Nanobody variants against small ribosomal subunit protein bS20

The target is small ribosomal subunit protein bS20 from an Opitutae bacterium.

Target sequence: MANSKSALKNARKTRARTLRNRHVKSRLKTLERQFQTCLEGKDEEAARKASAIFISALDRAAKSSIIHENKAARKKSACAKKLAAGAKTPSKSSQDKAPEETPEVTEES

Starting nanobody, the first template: QVQLVETGGGLVQPGGSLRLSCTASGFTFSDYDMTWYRQAPGKQRELVAVISPDGGIANYTDSVRGRFTISRDNTKNMVYLQMNSLKPEDTAVYYCNVLFRDSWGQGTQVTVSS

The two are predicted to dock like this:
């Protein structure tokens, strides 16, 4: 009894959510590509901004159960590693107009 | 505080066009995906269109794909929905919103009637 009613409700919820989930997953793929493009273009500030947008979108998608939180965590870790590798390539002076509110945002969370 | 004001609705004949506008304030508009939802009487509110923060990605529910176009202007904090080839089944109150936000304004009524 409960399973049958839950199945009907879930089918309606699934149809109502399909577009949202498709958009979010498509956007996550595009944000990941944009971040990678910024890294390849060696524009450190653009890469940092693109990663912040991507990470925020990952967190929102995980909070809404569109992707698993473990997937979001893996993608965020990969972003941090790629940014660190980019900062070590050729001797460009740096930076740092990006988040100026706190020097180490991740430390506080 | 987030404020979203929808305008541009009205009465139109089947096959006609309307352009809806949404004015946003109270948040950093350019950081967020924006949506248009619609709600026909007695039905659930449904997502119609979604646009990415930079405007480069848009997605549509199947029933409006090819007829509706979502766009945004980040310099004016505006979202638009261009609705072409309107059908009676497009009759609804249309709402704009920030993706994942579940608080709604007044919306704008679109009525497609012969």
């Amino acid at each position: 009894m409960a399973n049958s009613k839950s199945a009907l409700k879930n089918a309606r919820k699934t149809r109502a959510r399909t577009l949202r989930n498709r958009h979010v997953k498509s956007r996550l793929k595009t944000l990941e590509r944009q971040f990678q493009t910024c890294l390849e273009g060696k524009d450190e500030e653009a890469a940092r901004k693109a990663s912040a947008i991507f990470i925020s979108a990952l967190d929102r998608a995980a909070k809404s159960s569109i992707i698993h939180e473990n997937k979001a965590a893996r993608k965020k870790s990969a972003c941090a590693k790629k940014l660190a590798a980019g900062a070590k390539t050729p001797s460009k002076s740096s930076q740092d107009k990006a988040p100026e509110e706190t020097p180490e945002v991740t430390e506080e969370s | 505080q987030v404020q979203l004001v929808e305008t541009g609705g009205g009465l139109v004949q089947p096959g006609g066009s309307l352009r809806l506008s949404c004015t946003a304030s109270g948040f950093t508009f350019s950081d967020y995906d924006m949506t248009w939802y619609r709600q026909a009487p007695g039905k659930q509110r449904e997502l119609v269109a979604v646009i990415s923060p930079d405007g480069g990605i848009a997605n549509y529910t199947d029933s409006v794909r090819g007829r509706f176009t979502i766009s945004r202007d980040n310099t004016k904090n505006m979202v638009y929905l261009q609705m072409n080839s309107l059908k009676p089944e497009d009759t609804a109150v249309y709402y704009c919103n920030v993706l994942f936000r579940d608080s709604w304004g007044q919306g704008t009524q679109v009525t497609v009637s012969s």

All structures and effects here are computed, not measured.

The first variant is I57->D + R101->D. Binder I57, in CDR2, lies against target H23, R27 and T30, while R101, in CDR3, has no steady partner. This binder should bind far less avidly than the template. It has no reliable pose, possibly because aspartate cannot replace the nonpolar bulk of isoleucine, though the charge reversal at 101 could also matter.

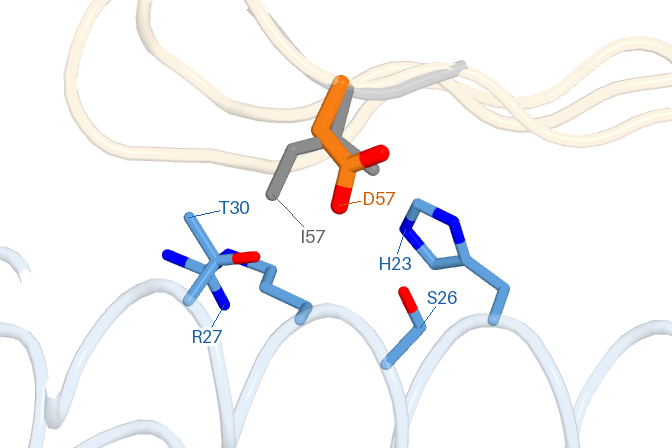
I57->D overlaid on the template pose near target H23, R27 and T30, with the old side chain gray, the new one orange and target residues blue. These views use one predicted model apiece and draw its polar contacts as dashes; only those that persist from model to model count as bonds in the text.

V50->H + I51->R changes neighbors in CDR2: V50 rests on target H23, and I51 grazes it. The predicted interface is much worse than the template's. No dependable pose emerges, and two larger, polar side chains may be hard to accommodate here.

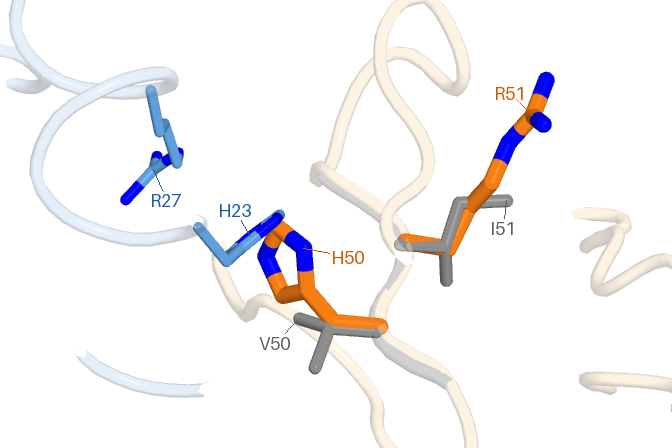
V50->H + I51->R overlaid on the template pose, with target H23 and R27.

I57->Y + L99->Q replaces the isoleucine covering target H23, R27 and T30 and the CDR3 leucine against target R20. The computed verdict is strongly destabilizing for binding. The binder's placement is uncertain; either the bulky ring or the polar amide could disturb the packing.

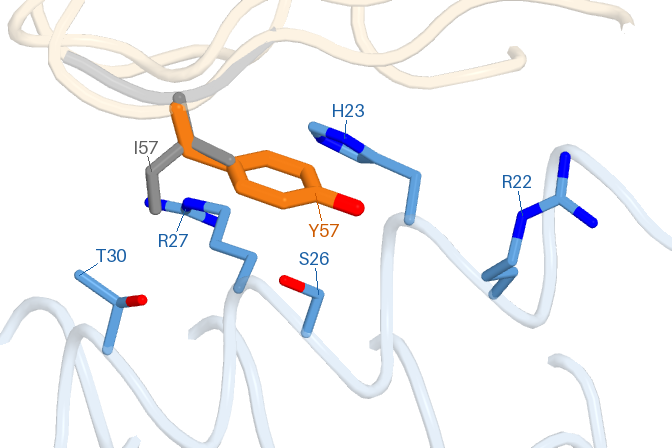
I57->Y on the template pose, beside target H23, R27 and T30.

D33->S changes a CDR1 residue that hydrogen-bonds to target H23. Binding is expected to be far weaker than with the template. There is no trustworthy pose, but this single swap suggests that the reach or negative charge of aspartate matters on this basic surface.

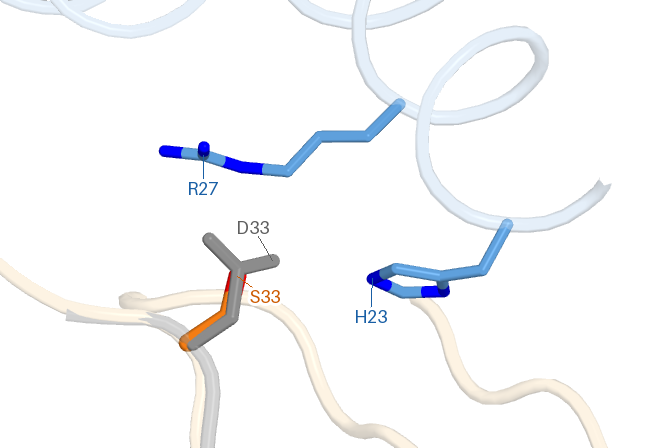
D33->S on the template pose, with target H23 and R27.

L99->F puts an aromatic ring where leucine meets target R20. The modelled interface is far poorer than the template's. The binder finds no convincing position. Since both residues are hydrophobic, size or shape is the likely problem.

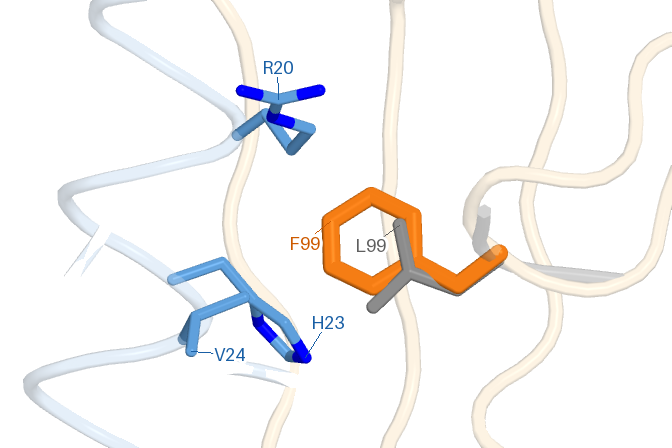
L99->F on the template pose, near target R20, H23 and V24.

In N59->P + L99->I, the old CDR2 asparagine touches and hydrogen-bonds to target H23, and the leucine contacts target R20. The pair is predicted to destabilize binding severely. The pose is unresolved. Proline removes the amide and constrains the backbone, while isoleucine branches closer to the backbone than leucine; either could be responsible.

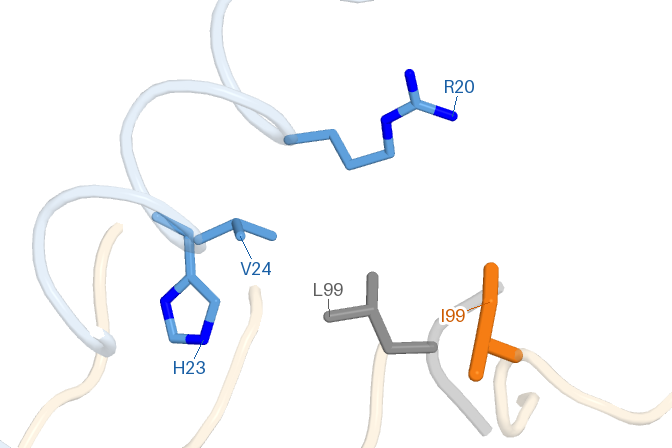
L99->I on the template pose, near target R20, H23 and V24.

I57->S shortens the side chain spanning target H23, R27 and T30. This variant should hold the target much less tightly than the template does. It cannot be placed reliably, and a small hydroxyl side chain probably covers too little of this helical surface.

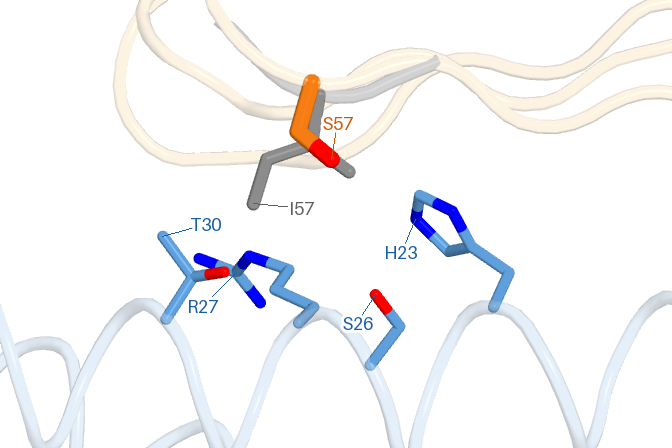
I57->S on the template pose, facing target H23, S26, R27 and T30.

D31->I + V50->M changes a CDR1 aspartate that brushes target R60 and the valine on target H23. The computed interface falls far below the template's. No clear pose is available to explain why, although the lost negative charge and the length of methionine are both candidates.

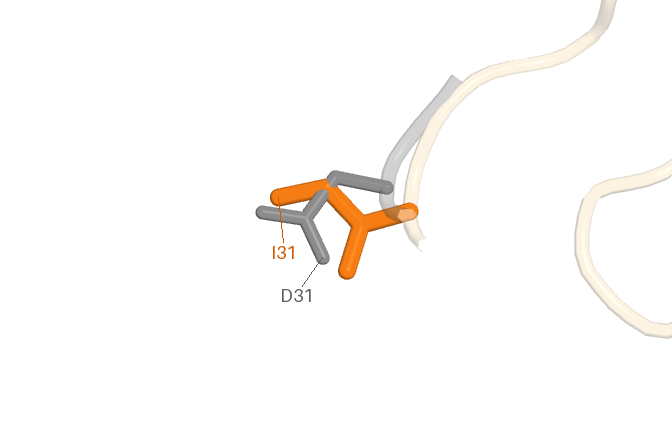
D31->I on the template pose, with no target residue close enough to draw.

V50->Y + I57->Y replaces two residues that meet target H23, with I57 also reaching R27 and T30. The predicted effect on binding is heavily destabilizing. Placement is unreliable, plausibly because two large rings crowd the same histidine.

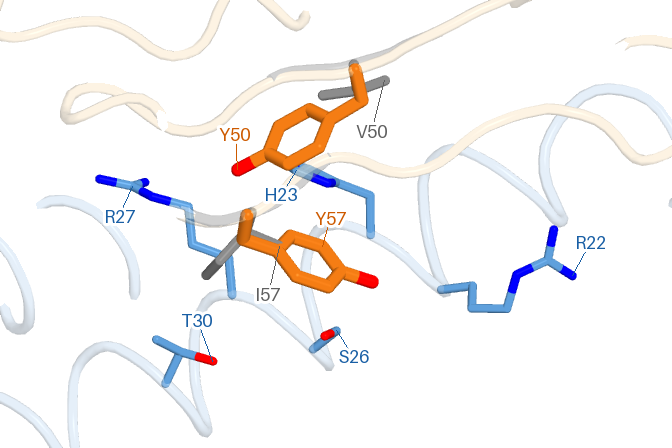
V50->Y + I57->Y on the template pose, around target H23, R27 and T30.

Y32->G + V50->I removes a CDR1 ring lying against target R60 and enlarges the valine on target H23. This binder should bind more avidly than the template, and it becomes the new template. G32 only skims R60, while I50 keeps the H23 contact. In the framework, binder E46 now touches target R12, and binder L47 leaves target R20. The extra carbon at 50 may improve the fit, but neither swap is tested alone.

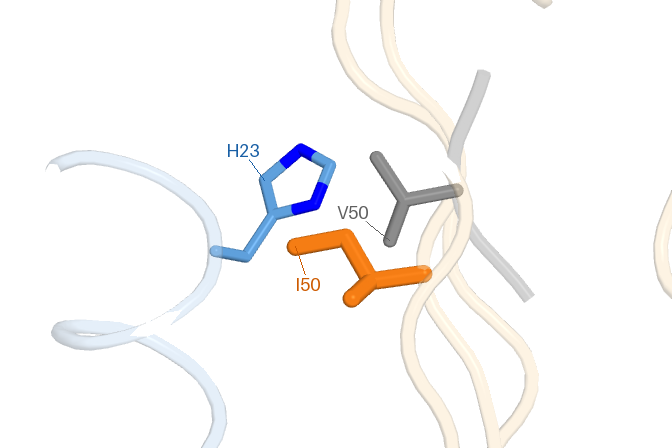
V50->I beside target H23.

I57->N + N59->S alters the isoleucine over target H23, R27 and T30 and the asparagine bonded to H23. The interface is predicted to be worse than the template's. N57 hydrogen-bonds to target S26 and T30 and touches R27, and S59 keeps a bond to H23. However, binder E46 loses target R12, and binder F100 loses target S64 and I66. The new hydrogen bonds apparently do not repay the lost packing.

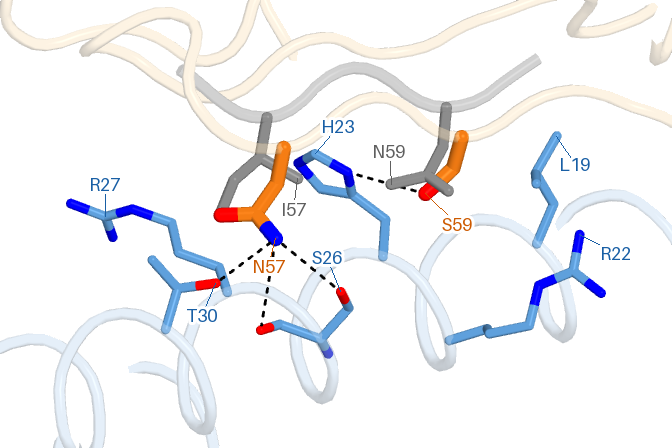
I57->N + N59->S with target H23, S26, R27 and T30.

I50->D + F100->T replaces the isoleucine on target H23 and the CDR3 ring contacting target R20, R60, S64 and I66. The computed verdict is a large loss of binding stability. No credible pose remains. Both swaps trade hydrophobic surface for small polar groups, which likely undermines packing at one or both sites.

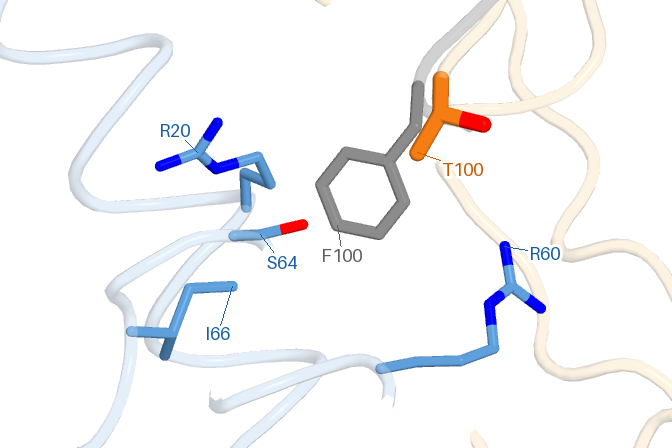
F100->T on the template pose, among target R20, R60, S64 and I66.

G32->E + P53->A changes the glycine that skims target R60 and a CDR2 proline resting on target R27. The variant is expected to bind less avidly than the template. E32 forms a salt bridge with R60, but A53 hardly reaches R27, and binder E46 loses target R12. These losses may outweigh the new charge pair.

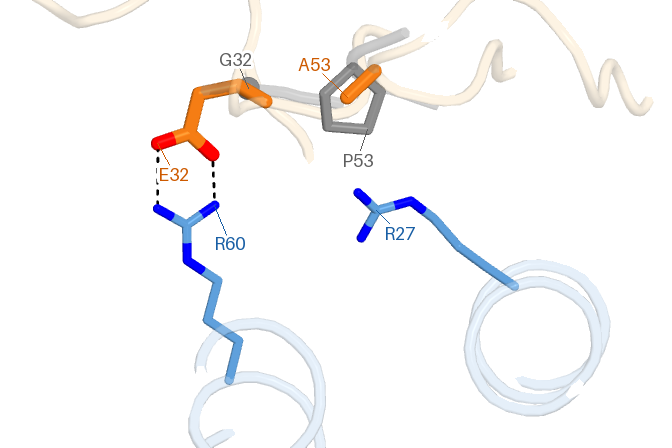
G32->E + P53->A with target R60 and R27.

N59->D puts a charge on the residue that touches and hydrogen-bonds to target H23. The predicted interface is better than the template's, and the swap is carried forward. D59 gives up H23 to lie against target L19 and form a salt bridge with target R22, while binder L47 regains target R20. Aspartate is about the size of asparagine, so charge pairing is the likely source of the gain.

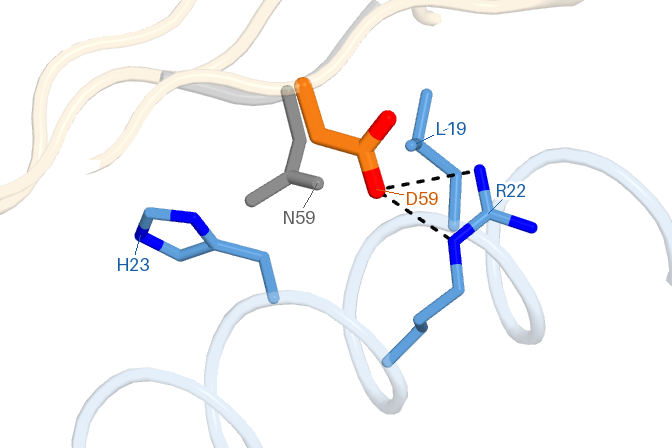
N59->D with target L19, R22 and H23.

D59->Y + L99->A replaces that partner of target L19 and R22, along with the leucine on target R20. The change is modelled as destabilizing for binding. The binder adopts a different pose, in which Y59 touches and hydrogen-bonds to R20 and the A99 backbone bonds to target H23. These contacts seem a poor exchange for the salt bridge and the leucine packing.

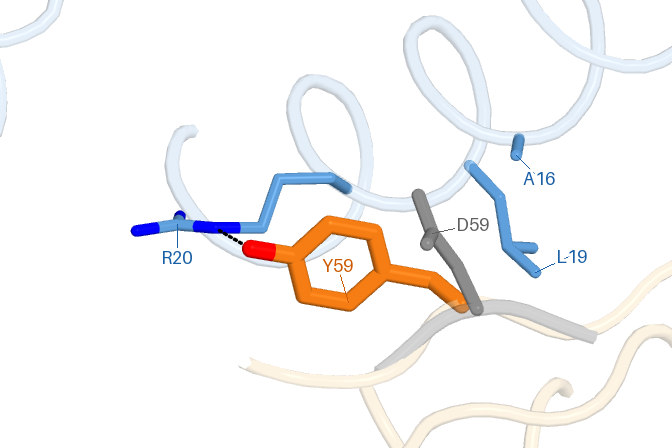
D59->Y near target A16, L19 and R20, with the old binder overlaid on the new pose.

I51->V + P53->Y changes a residue in faint contact with target H23 and the proline on target R27. This binder should bind far more weakly than the template. V51 stays marginal, while Y53 contacts target R27 and L31 and hydrogen-bonds to Q34. Binder D33 gains packing against target H23 and R27, but binder I57 shifts from target R27 and T30 to S26. That shift may be costly, though the contacts do not explain so large a drop.

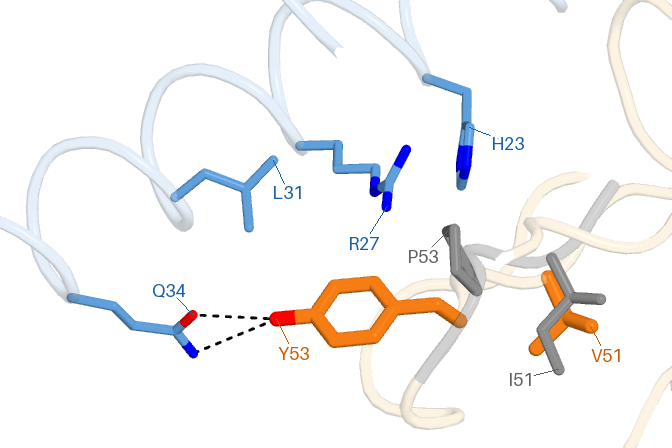
I51->V + P53->Y with target H23, R27, L31 and Q34.

In G32->E + F100->Y, the glycine by now has no steady partner, and the phenylalanine sits against target R60, S64 and I66. The computed interface improves on the template's, and both swaps are kept. E32 makes a salt bridge with R60. Y100 retains R60 and S64 but not I66, and binder L47 loses target R20. The charge pair plausibly helps with binder P53 still in place, but its share cannot be separated from the tyrosine's.

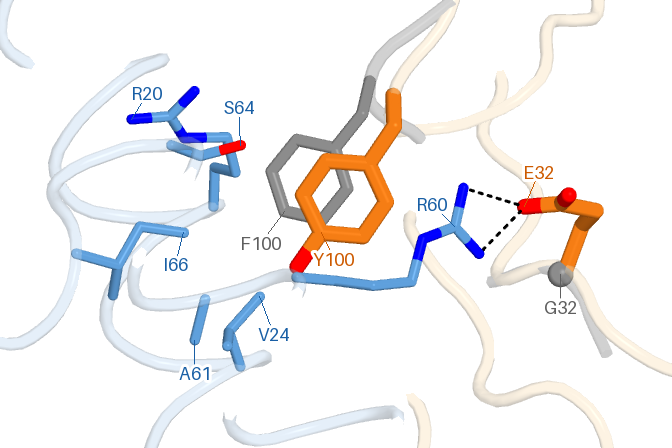
G32->E + F100->Y near target R60, S64 and I66.

S52->D + D59->A changes a CDR2 serine that grazes target H23 and R27 and the aspartate on target L19 and R22. The prediction is strongly destabilizing for binding. D52 touches R27 and A59 touches H23, but the R22 salt bridge is gone. So are a bridge from binder D33 to R27 and the contact of binder L47 with target A16. The acid at 52 apparently cannot make up for those charge pairs, and may itself disturb D33.

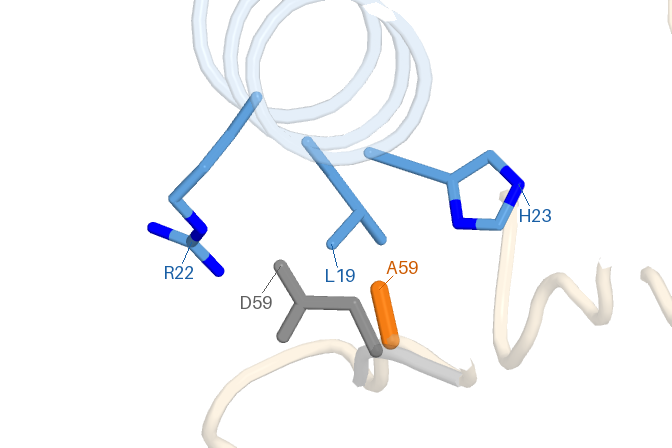
D59->A with target L19, R22 and H23.

D59->Y + Y100->T replaces the aspartate on target L19 and R22 and the ring on target R60 and S64. Binding should be far less avid than with the template. The pose changes, leaving Y59 against target R20 and T100 without a steady partner. Losing a salt bridge and an aromatic contact together probably leaves too little to hold the earlier arrangement.

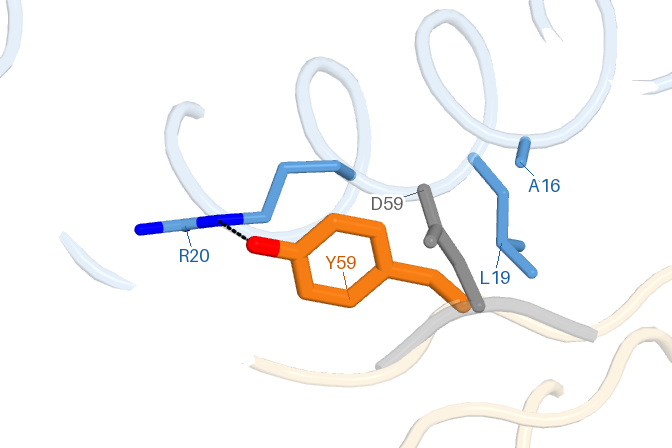
D59->Y beside target A16, L19 and R20, with the old binder superposed on the new pose.

The best design carries Y32->E + V50->I + N59->D + F100->Y relative to the start. It is predicted to bind far better than the starting nanobody, and its interface is modelled with confidence.

Final sequence: QVQLVETGGGLVQPGGSLRLSCTASGFTFSDEDMTWYRQAPGKQRELVAIISPDGGIADYTDSVRGRFTISRDNTKNMVYLQMNSLKPEDTAVYYCNVLYRDSWGQGTQVTVSS

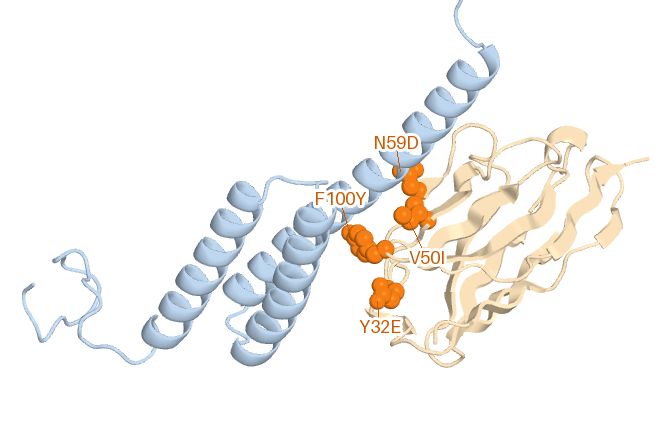
The final complex, with the target pale blue, the binder pale orange and the side chains changed from the start as orange spheres.

The predictions favor a binder that meets this arginine-rich helical surface with well-placed acids around compact hydrophobic side chains. Binder D59 pairs with target R22, and binder D33 pairs with target R27 while hydrogen-bonding to H23; single swaps support both aspartates. Binder E32 and framework E46 add salt bridges to target R60 and R12, respectively, although their individual value is untested.

For packing, the favored binder residues are I50 on target L19 and H23, P53 on R27, I57 across H23, R27 and T30, and L99 on R20. An aromatic ring at binder position 100 covers target R60 and S64. The evidence is most direct at 57 and 99, where serine and phenylalanine, respectively, are each enough to weaken predicted binding greatly. The other packing preferences rest on paired swaps.

The predictions argue against removing the acids at 33 and 59, putting polar or bulky residues at 50, 57 or 99, replacing P53, or shrinking the ring at 100. Additional hydrogen bonds or salt bridges do not guarantee a better design when the existing packing is lost along the way.